# Antibody mutations around an arginine of a bacterial cytotoxin

An arginine on one helix of a bacterial cytotoxin lay where loops from both chains of a designed antibody Fv met. Around it, the target presented polar side chains, a short strand, a hydrophobic patch and a further helical stretch carrying positive charges. Every structure and every change in binding described here was predicted by computation, and none was measured.

Target sequence: MYKLKVPNDIAELIRNMHPYLKKKVRASLQTILSDPYSGKALKDELADLRSFRVGRFRVIYRISDQKLIEIVAIGPRENIYEETFRLLKRK

Starting Fv, numbered sequentially along each chain: VH: EVQLVESGAEVKKPGSSVKVSCKASGGTFSGYYYSWVRQAPGQGLEWMGRIYTGSGITRYAQKFQGRVTITADESTSTAYMELSSLRSEDTAVYYCARNSESDGFDIFFYWGQGTTVTVSS VL: QSALTQPASVSGSLGQSVTISCTGTSSDDADLIIYSWYQQHPGKAPNLMIYDDDRASGVSNRFSGSKSGNTASLTISGLQAEDEADYYCSSFLGFDDPVFGGGTKLTVL

Structure prediction before any mutation:
Amino acid sequence: MYKLKVPNDIAELIRNMHPYLKKKVRASLQTILSDPYSGKALKDELADLRSFRVGRFRVIYRISDQKLIEIVAIGPRENIYEETFRLLKRK
Amino acid sequence: EVQLVESGAEVKKPGSSVKVSCKASGGTFSGYYYSWVRQAPGQGLEWMGRIYTGSGITRYAQKFQGRVTITADESTSTAYMELSSLRSEDTAVYYCARNSESDGFDIFFYWGQGTTVTVSS
Amino acid sequence: QSALTQPASVSGSLGQSVTISCTGTSSDDADLIIYSWYQQHPGKAPNLMIYDDDRASGVSNRFSGSKSGNTASLTISGLQAEDEADYYCSSFLGFDDPVFGGGTKLTVL
Repeated sequence: MYKLKVPNDIAELIRNMHPYLKKKVRASLQTILSDPYSGKALKDELADLRSFRVGRFRVIYRISDQKLIEIVAIGPRENIYEETFRLLKRK
Repeated sequence: EVQLVESGAEVKKPGSSVKVSCKASGGTFSGYYYSWVRQAPGQGLEWMGRIYTGSGITRYAQKFQGRVTITADESTSTAYMELSSLRSEDTAVYYCARNSESDGFDIFFYWGQGTTVTVSS
Repeated sequence: QSALTQPASVSGSLGQSVTISCTGTSSDDADLIIYSWYQQHPGKAPNLMIYDDDRASGVSNRFSGSKSGNTASLTISGLQAEDEADYYCSSFLGFDDPVFGGGTKLTVL
């Protein structure tokens, strides 16, 4: 069974979302847990990541060898891939 | 290893307030969830609220809304819980507890030793 | 904060297994309900034993957690005298506030 890893700052972001979006994000995490490969595989410098659609938002995550799903970023479609790229470059 | 050390026992009169401290050591203070959990004599555990030390944002259980204030001081790595308008039913052991660095869930990996607060006239 | 139901007490003999149940009231979002289990000896702070189905660091493999629907279970195999304690479950629907069960006193016979 897969397990979620949600860094504290991302958990805080989710906790402060409007209730409707928070409910949708929560349902999306359940879907990712039951079908980890359901998100779209990303390409190029984001190749180890997947993107799951939540309306106008995207959940960016990584699947690890130990059946661990790490949530990397969540945000509006317009910004999230560039923001994720910046996060990965910072190390 | 992370350690949480709470302030000493308190004896209080009804209607007063108590402020319990929780000093963290053995790791980074900022960026974690610090919760307060109490236990009345012979009773179970009761979650009171939490603070996220990354932002200072608090969340309180409905039962304590309006009477509890949770704060943190990054310069001393100390979280605080203040409970006002004390009643005899507030007699309990008050624990602070912290979550993990890699999980944002309310899973209490570290606990303080507990602070006994006695409210009596 | 009593949305979780635990038996008030359970007992078992040395070397046997016991299971402590923890039942919530909501069934619709069971897959993202996170359970955790805490052991508390008299006069001591609680200790995390299990979160979801993982053991906390240093916890014996005699302790295991599972869930089915709205019910989480803590199973202790090979009961030892030191397992006699109070056991609390906690749960929350992802990113909502946690609640504790009422606690279960385990007696080792």

In the starting model, that arginine, target Arg15, formed a salt bridge with heavy Asp106 and a hydrogen bond with heavy Tyr33, while lying close to the like charge of heavy Arg50. The heavy chain also reached target Asn8 and Glu12, and the light chain covered the helical face from target Lys22 to Gln30. Each variant was made from the best design so far, called the baseline, and compared with it.

## The light chain at the hydrophobic patch

Light D31H with light F95E was predicted to be strongly deleterious. In the baseline, light Phe95 of CDR-L3 rested against target Val6, Ala11, Ile14 and Leu29, and its backbone hydrogen-bonded to target Arg15 and Lys22. Light Asp31 of CDR-L1 only grazed target Gln30.

The variant could not be placed reliably on the target, so any explanation rests on the old contacts. Glutamate among hydrophobic side chains would have to shed water with little compensation. That was a plausible cause, although the histidine may have contributed.

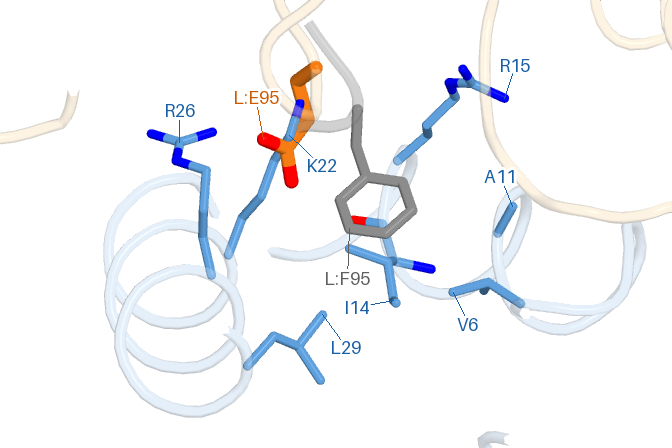
Light F95E, overlaid on the baseline pose near target Val6, Ala11, Ile14 and Leu29, with the old side chain gray, the new one orange and target residues blue. Dashes in these pictures mark polar contacts in a single prediction; the discussion ignores those that don't recur across predictions.

The modelled interface also deteriorated sharply with light L32T and light L93D. Light Leu32 had lain against target Leu29 and Gln30, and light Leu93 against target Arg26. No dependable binding mode emerged for the variant. An aspartate beside an arginine can look attractive, but arginine also has a hydrocarbon stem that a leucine can cover. Replacing both leucines with smaller polar residues probably gave up too much nonpolar contact.

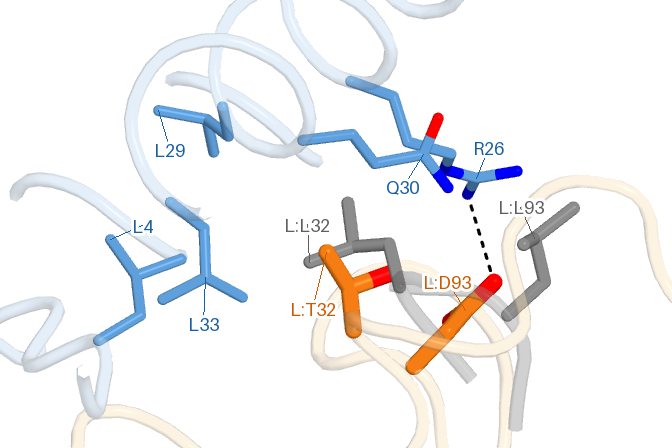
Light L32T and L93D, shown with target Arg26, Leu29 and Gln30.

## The polar helix face and the patch beside it

A variant carrying heavy Y52E and heavy D106S was far less likely to bind, by the model. Heavy Tyr52 of CDR-H2 had leaned on target Asn8 and Glu12, while heavy Asp106 of CDR-H3 had paired with target Arg15. The new complex was too uncertain to inspect. One mutation would bring a negative charge toward target Glu12 and the other would remove a salt bridge, so either or both could have been responsible.

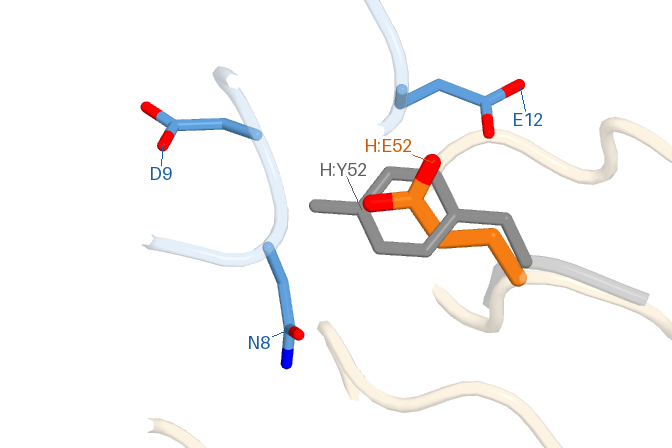
Heavy Y52E, superimposed on the baseline pose beside target Asn8, Asp9 and Glu12.

Combining heavy G31L with light F95V was expected to hurt badly. Heavy Gly31 had used its backbone to hydrogen-bond to target Asn8, and light Phe95 had covered the hydrophobic patch. The model found no convincing placement for the variant. Valine is hydrophobic but much shorter than phenylalanine, and may have been unable to span the patch. Leucine in place of glycine could also have crowded or reshaped CDR-H1.

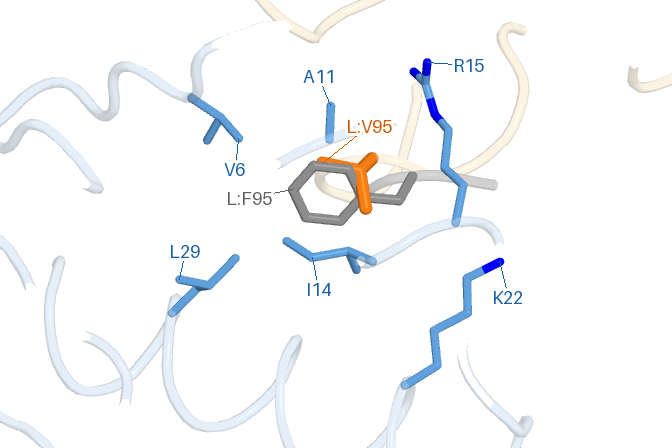
Light F95V among target Val6, Ala11, Ile14 and Leu29.

Heavy E101L together with light F95Q was likewise predicted to be highly deleterious. Heavy Glu101 had only brushed target Asn8, in contrast to the extensive packing of light Phe95, and the variant's own contacts could not be trusted. Glutamine carries no charge, but its polar amide would probably replace an aromatic ring poorly on this surface. The starting design remained the baseline.

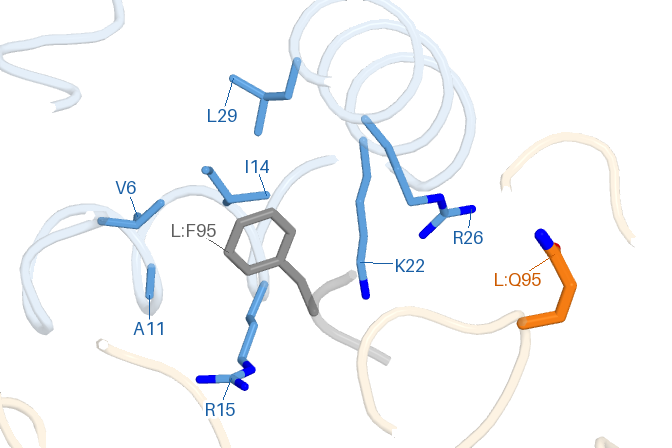
Light F95Q, laid over the baseline pose with target Val6, Ala11, Ile14 and Leu29.

## CDR-H3, the target strand and neighbouring loops

With heavy D103S and light A30P, the modelled interface improved. Heavy Asp103 had skimmed target Leu4, Val6 and Asn8, and the serine stayed in faint contact with the latter two. Light residue 30 only grazed target Gln30, whether as alanine or proline.

The gains appeared next door, where light Asp31 now hydrogen-bonded to target Gln30 and settled against both it and Leu33. Proline restricts the backbone and may have held CDR-L1 in a suitable shape, though its effect could not be separated from the serine's. Both mutations entered the baseline.

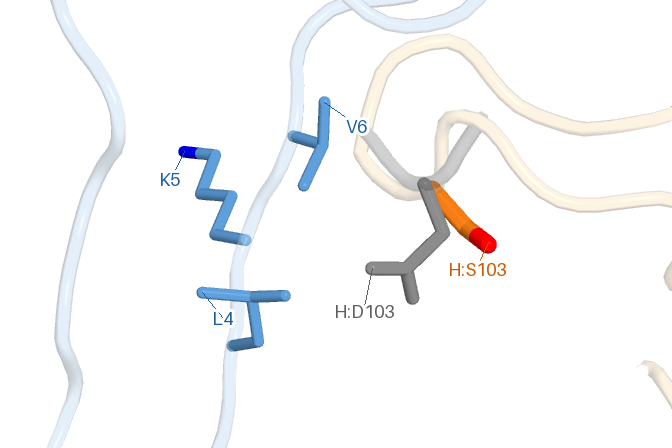
Heavy D103S alongside target Leu4, Lys5 and Val6.

Heavy G104W and light D96E made the Fv much less likely to bind, by the model. Heavy Gly104 had formed a backbone-to-backbone hydrogen bond with target Val6. Tryptophan lay against target Leu4 and Val6 but lost that bond. Light Asp96 had formed salt bridges with target Lys22 and Arg26, whereas glutamate kept only Arg26, and light Asp31 also left target Leu33. Bulk may have kept the two backbones apart, and the longer acid may have fitted less well between the positive charges.

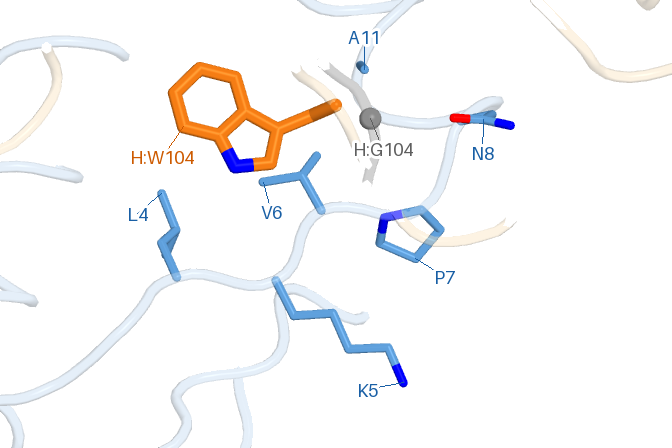
Heavy G104W next to target Leu4, Val6 and Asn8.

The pairing of heavy Y52H and heavy S102A was predicted to be severely deleterious. In this baseline, heavy Tyr52 contacted target Asn8, Asp9 and Glu12 and hydrogen-bonded to the backbone of Asp9, while heavy Ser102 scarcely reached target Lys5. The variant had no reliable orientation. Histidine's smaller ring might have matched neither the surface nor the reach of tyrosine, but an effect of alanine on CDR-H3 could not be excluded.

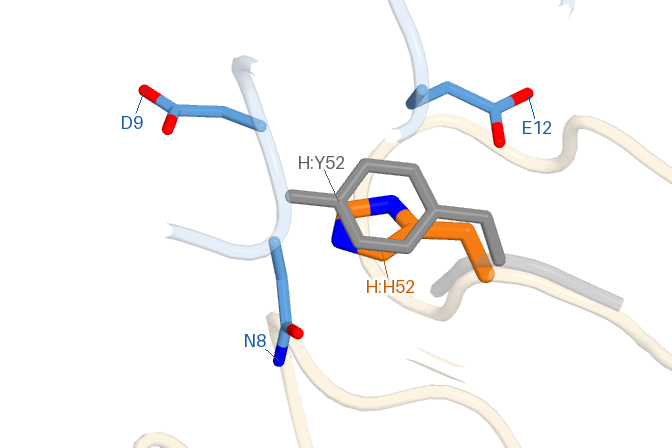
Heavy Y52H, overlaid on the baseline pose near target Asn8, Asp9 and Glu12.

Light D54G with light F95V was expected to hurt greatly. Light Asp54 of CDR-L2 had formed a salt bridge with Lys3 on the target strand, which glycine could not do, and valine again shortened the side chain at the hydrophobic patch. The model could not settle on a complex. Light F95V had now fared poorly with two different partners, suggesting that the ring mattered, although the mutation was never tested alone.

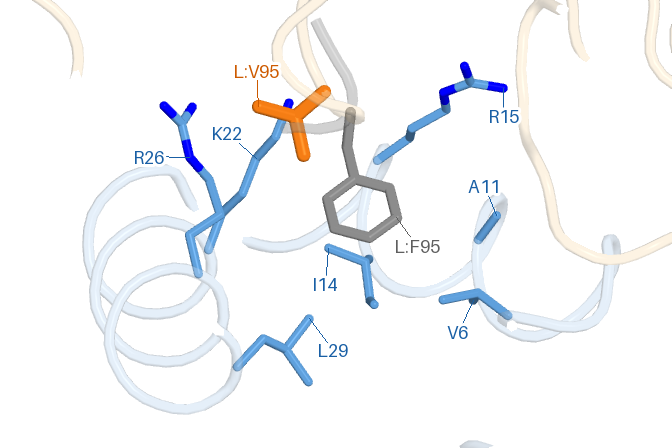
Light F95V, superimposed on the baseline pose with target Val6, Ala11, Ile14 and Leu29.

Heavy N99L plus light F92Q was predicted to be roughly neutral. Heavy Asn99 had hydrogen-bonded to target Asn8, whereas leucine made no consistent contact. Light residue 92 remained at the fringe of target Arg15. Elsewhere, heavy Tyr52 gained a hydrogen bond to target Asp9 and light Phe95 gained packing against target Arg15, while light Asp31 lost target Leu33. These changes may have offset one another, and neither mutation was kept.

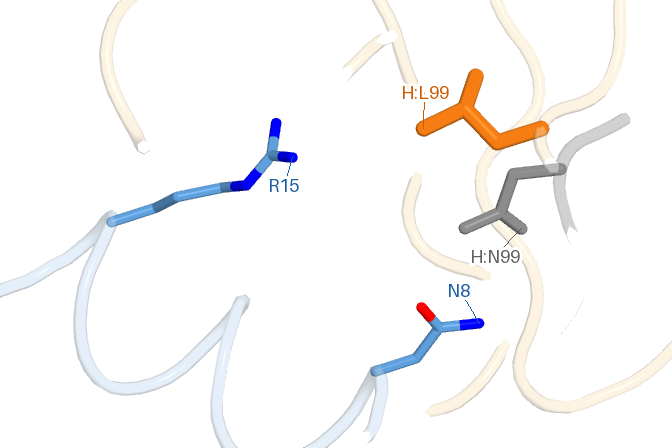
Heavy N99L near target Asn8 and Arg15.

## CDR-H1 at target Arg15 and CDR-L1 at target Gln30

The modelled interface deteriorated markedly with heavy Y33H and light D31W. Heavy Tyr33 had rested against target Asn8, Glu12 and Arg15. Histidine retained hydrogen bonds to Glu12 and Arg15, but lost the bond to the Glu12 backbone and packed only against Asn8.

Light Asp31 had touched target Met1, Gln30 and Leu33 and hydrogen-bonded to Gln30. Tryptophan kept only the packing against Gln30, and light Leu32 lost target Leu29. The larger residue thus reached less of the target, perhaps because it displaced the loop. Losses on both chains left the cause unresolved.

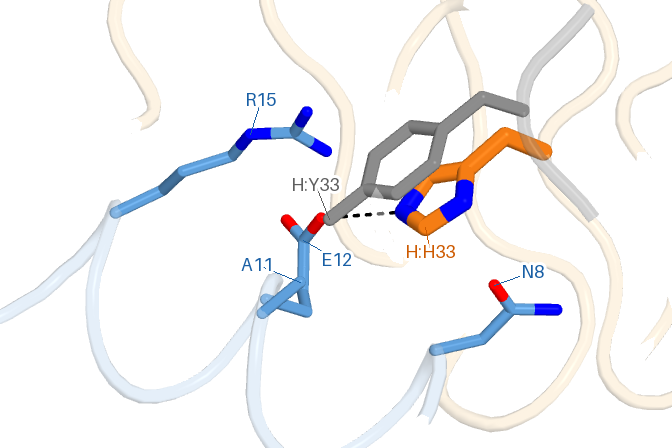
Heavy Y33H with target Asn8, Glu12 and Arg15.

Heavy S102G with light D31Y was predicted to be beneficial. Where heavy Ser102 had merely brushed target Lys5, glycine formed a backbone-to-backbone hydrogen bond with target Val6, plausibly because its flexibility let CDR-H3 approach more closely.

Light Tyr31 gave up the aspartate's side-chain hydrogen bond to target Gln30 but kept the backbone one. It also preserved the packing against target Met1, Gln30 and Leu33 and extended it to Ser34. A single ring seemed to fit this surface better than tryptophan's fused pair, though either mutation might have supplied the gain. Both were carried forward.

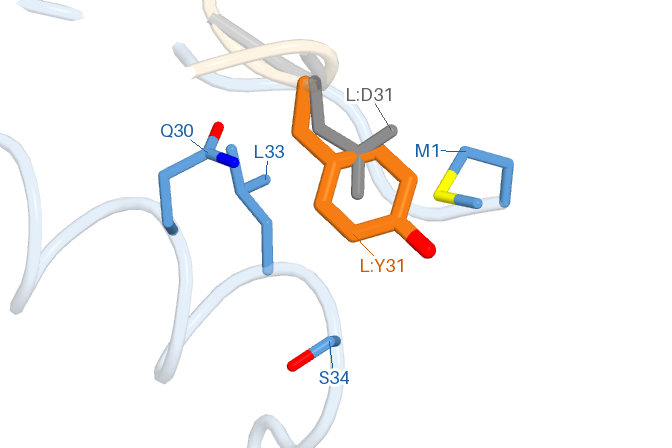
Light D31Y beside target Met1, Gln30, Leu33 and Ser34.

Adding heavy Y33D and light G94A was expected to help. Heavy Asp33 exchanged the tyrosine's packing and hydrogen bonds for a salt bridge with target Arg15, despite sitting near the like charge of target Glu12. Light Gly94 had hardly met target Arg26, whereas alanine hydrogen-bonded to it through its backbone.

The surroundings shifted too. Heavy Phe105 gained contact with target Val6, light Leu93 regained target Arg26, and the backbone hydrogen bond of light Phe95 switched from target Arg15 to Lys22. Heavy Asn99 lost its bond to target Asn8, and light Asp29 lost a salt bridge with target Arg26. Aspartate's negative charge may have repaid the lost tyrosine packing in a way histidine could not, but the two had different partner mutations. This variant became the baseline.

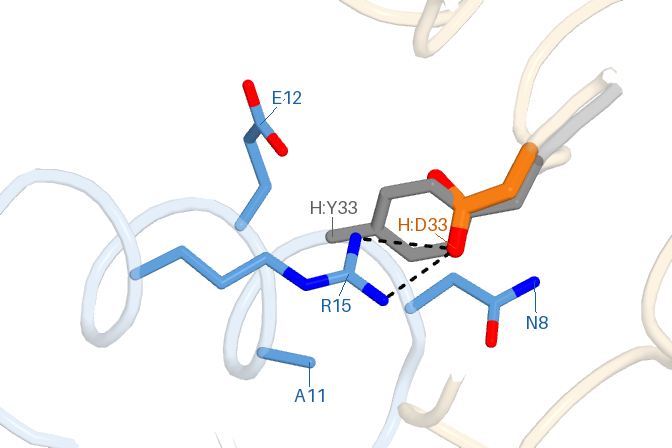
Heavy Y33D, shown with target Asn8, Glu12 and Arg15.

Heavy R50F with light P30S left the Fv far less likely to bind, by the model. Phenylalanine kept the packing of heavy Arg50 against target Arg15 and removed the like charge. Heavy Ile57 gained contact with target Glu12, but heavy Arg59 now approached the positive target Lys22.

Light Pro30 had by now come to rest against target Gln30, and serine made no lasting contact. Light Asp29 also lost Gln30, while light Tyr31 lost target Met1 and its backbone bond to Gln30. Any relief from repulsion may have been outweighed by a loosened CDR-L1.

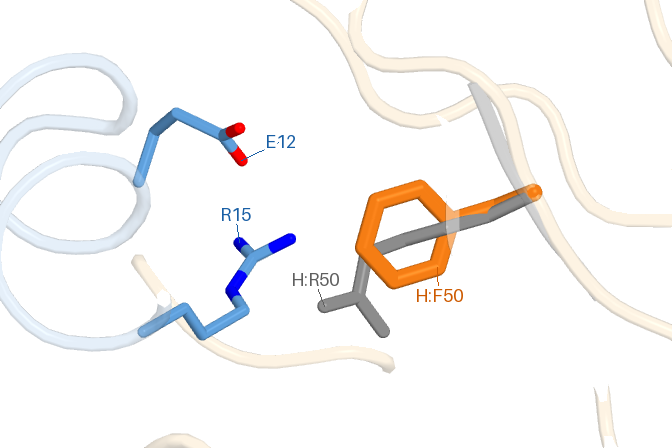
Heavy R50F close to target Glu12 and Arg15.

Light P30S with light L32N was predicted to be strongly deleterious as well. Light Leu32 had covered target Leu29 and Gln30, but asparagine lay against target Arg26 instead, and light Ala94 also gained packing there. Serine again lost target Gln30, with the same losses at light Asp29 and Tyr31. That repetition suggested that proline organized the loop, while the polar asparagine probably suited target Leu29 poorly. The baseline was unchanged.

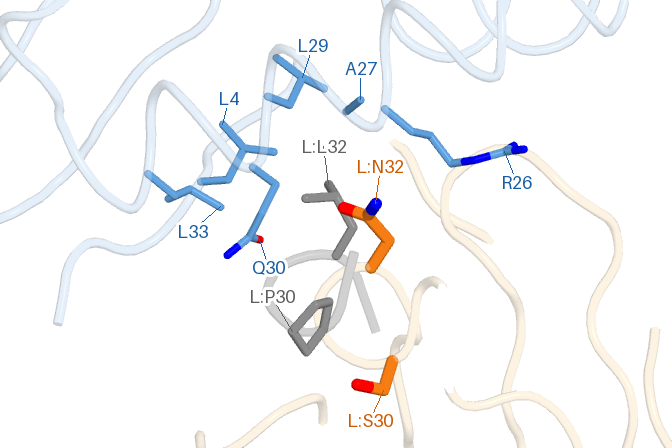
Light L32N and P30S with target Arg26, Leu29 and Gln30.

## The interface as a whole

The best design carried heavy Y33D, S102G and D103S with light A30P, D31Y and G94A. By the model, it was far more likely to bind than the starting Fv, and its interface was predicted with confidence.

Final Fv: VH: EVQLVESGAEVKKPGSSVKVSCKASGGTFSGYDYSWVRQAPGQGLEWMGRIYTGSGITRYAQKFQGRVTITADESTSTAYMELSSLRSEDTAVYYCARNSEGSGFDIFFYWGQGTTVTVSS VL: QSALTQPASVSGSLGQSVTISCTGTSSDDPYLIIYSWYQQHPGKAPNLMIYDDDRASGVSNRFSGSKSGNTASLTISGLQAEDEADYYCSSFLAFDDPVFGGGTKLTVL

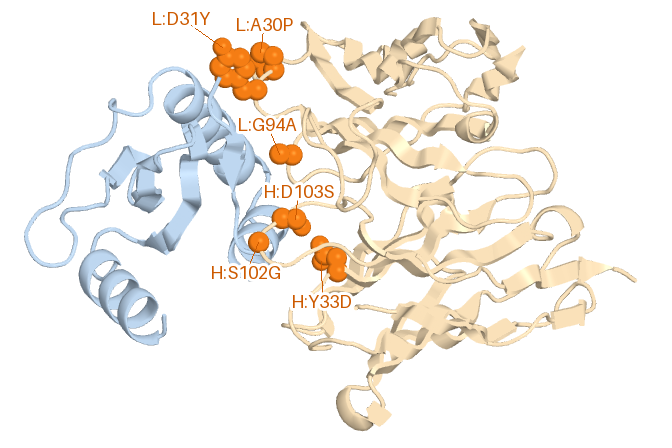
The final complex, with the target pale blue, the Fv pale orange and side chains that differ from the start as orange spheres.

Because mutations came in pairs, the preferences at single positions were inferences. The predictions favored an aromatic ring at light 95 over target Val6, Ala11, Ile14 and Leu29, supported by leucines at light 32 and 93. Around target Gln30, they favored proline at light 30 and tyrosine at light 31. Near target Val6, they favored small residues at heavy 102 to 104, with the glycines bonding backbone to backbone. Tyrosine at heavy 52 suited target Asn8, Asp9 and Glu12.

Aspartates met the target's positive charges: heavy 33 and 106 at Arg15, light 53 and 54 at Lys3, and light 96 at Lys22 and Arg26, where the backbone of light Ala94 also bonded to Arg26. The predictions disfavored variants that shrank the hydrophobic anchors or made them polar, removed the acids at heavy 106 or light 54, replaced heavy Tyr52 or light Pro30, or put tryptophan at heavy 104 or light 31.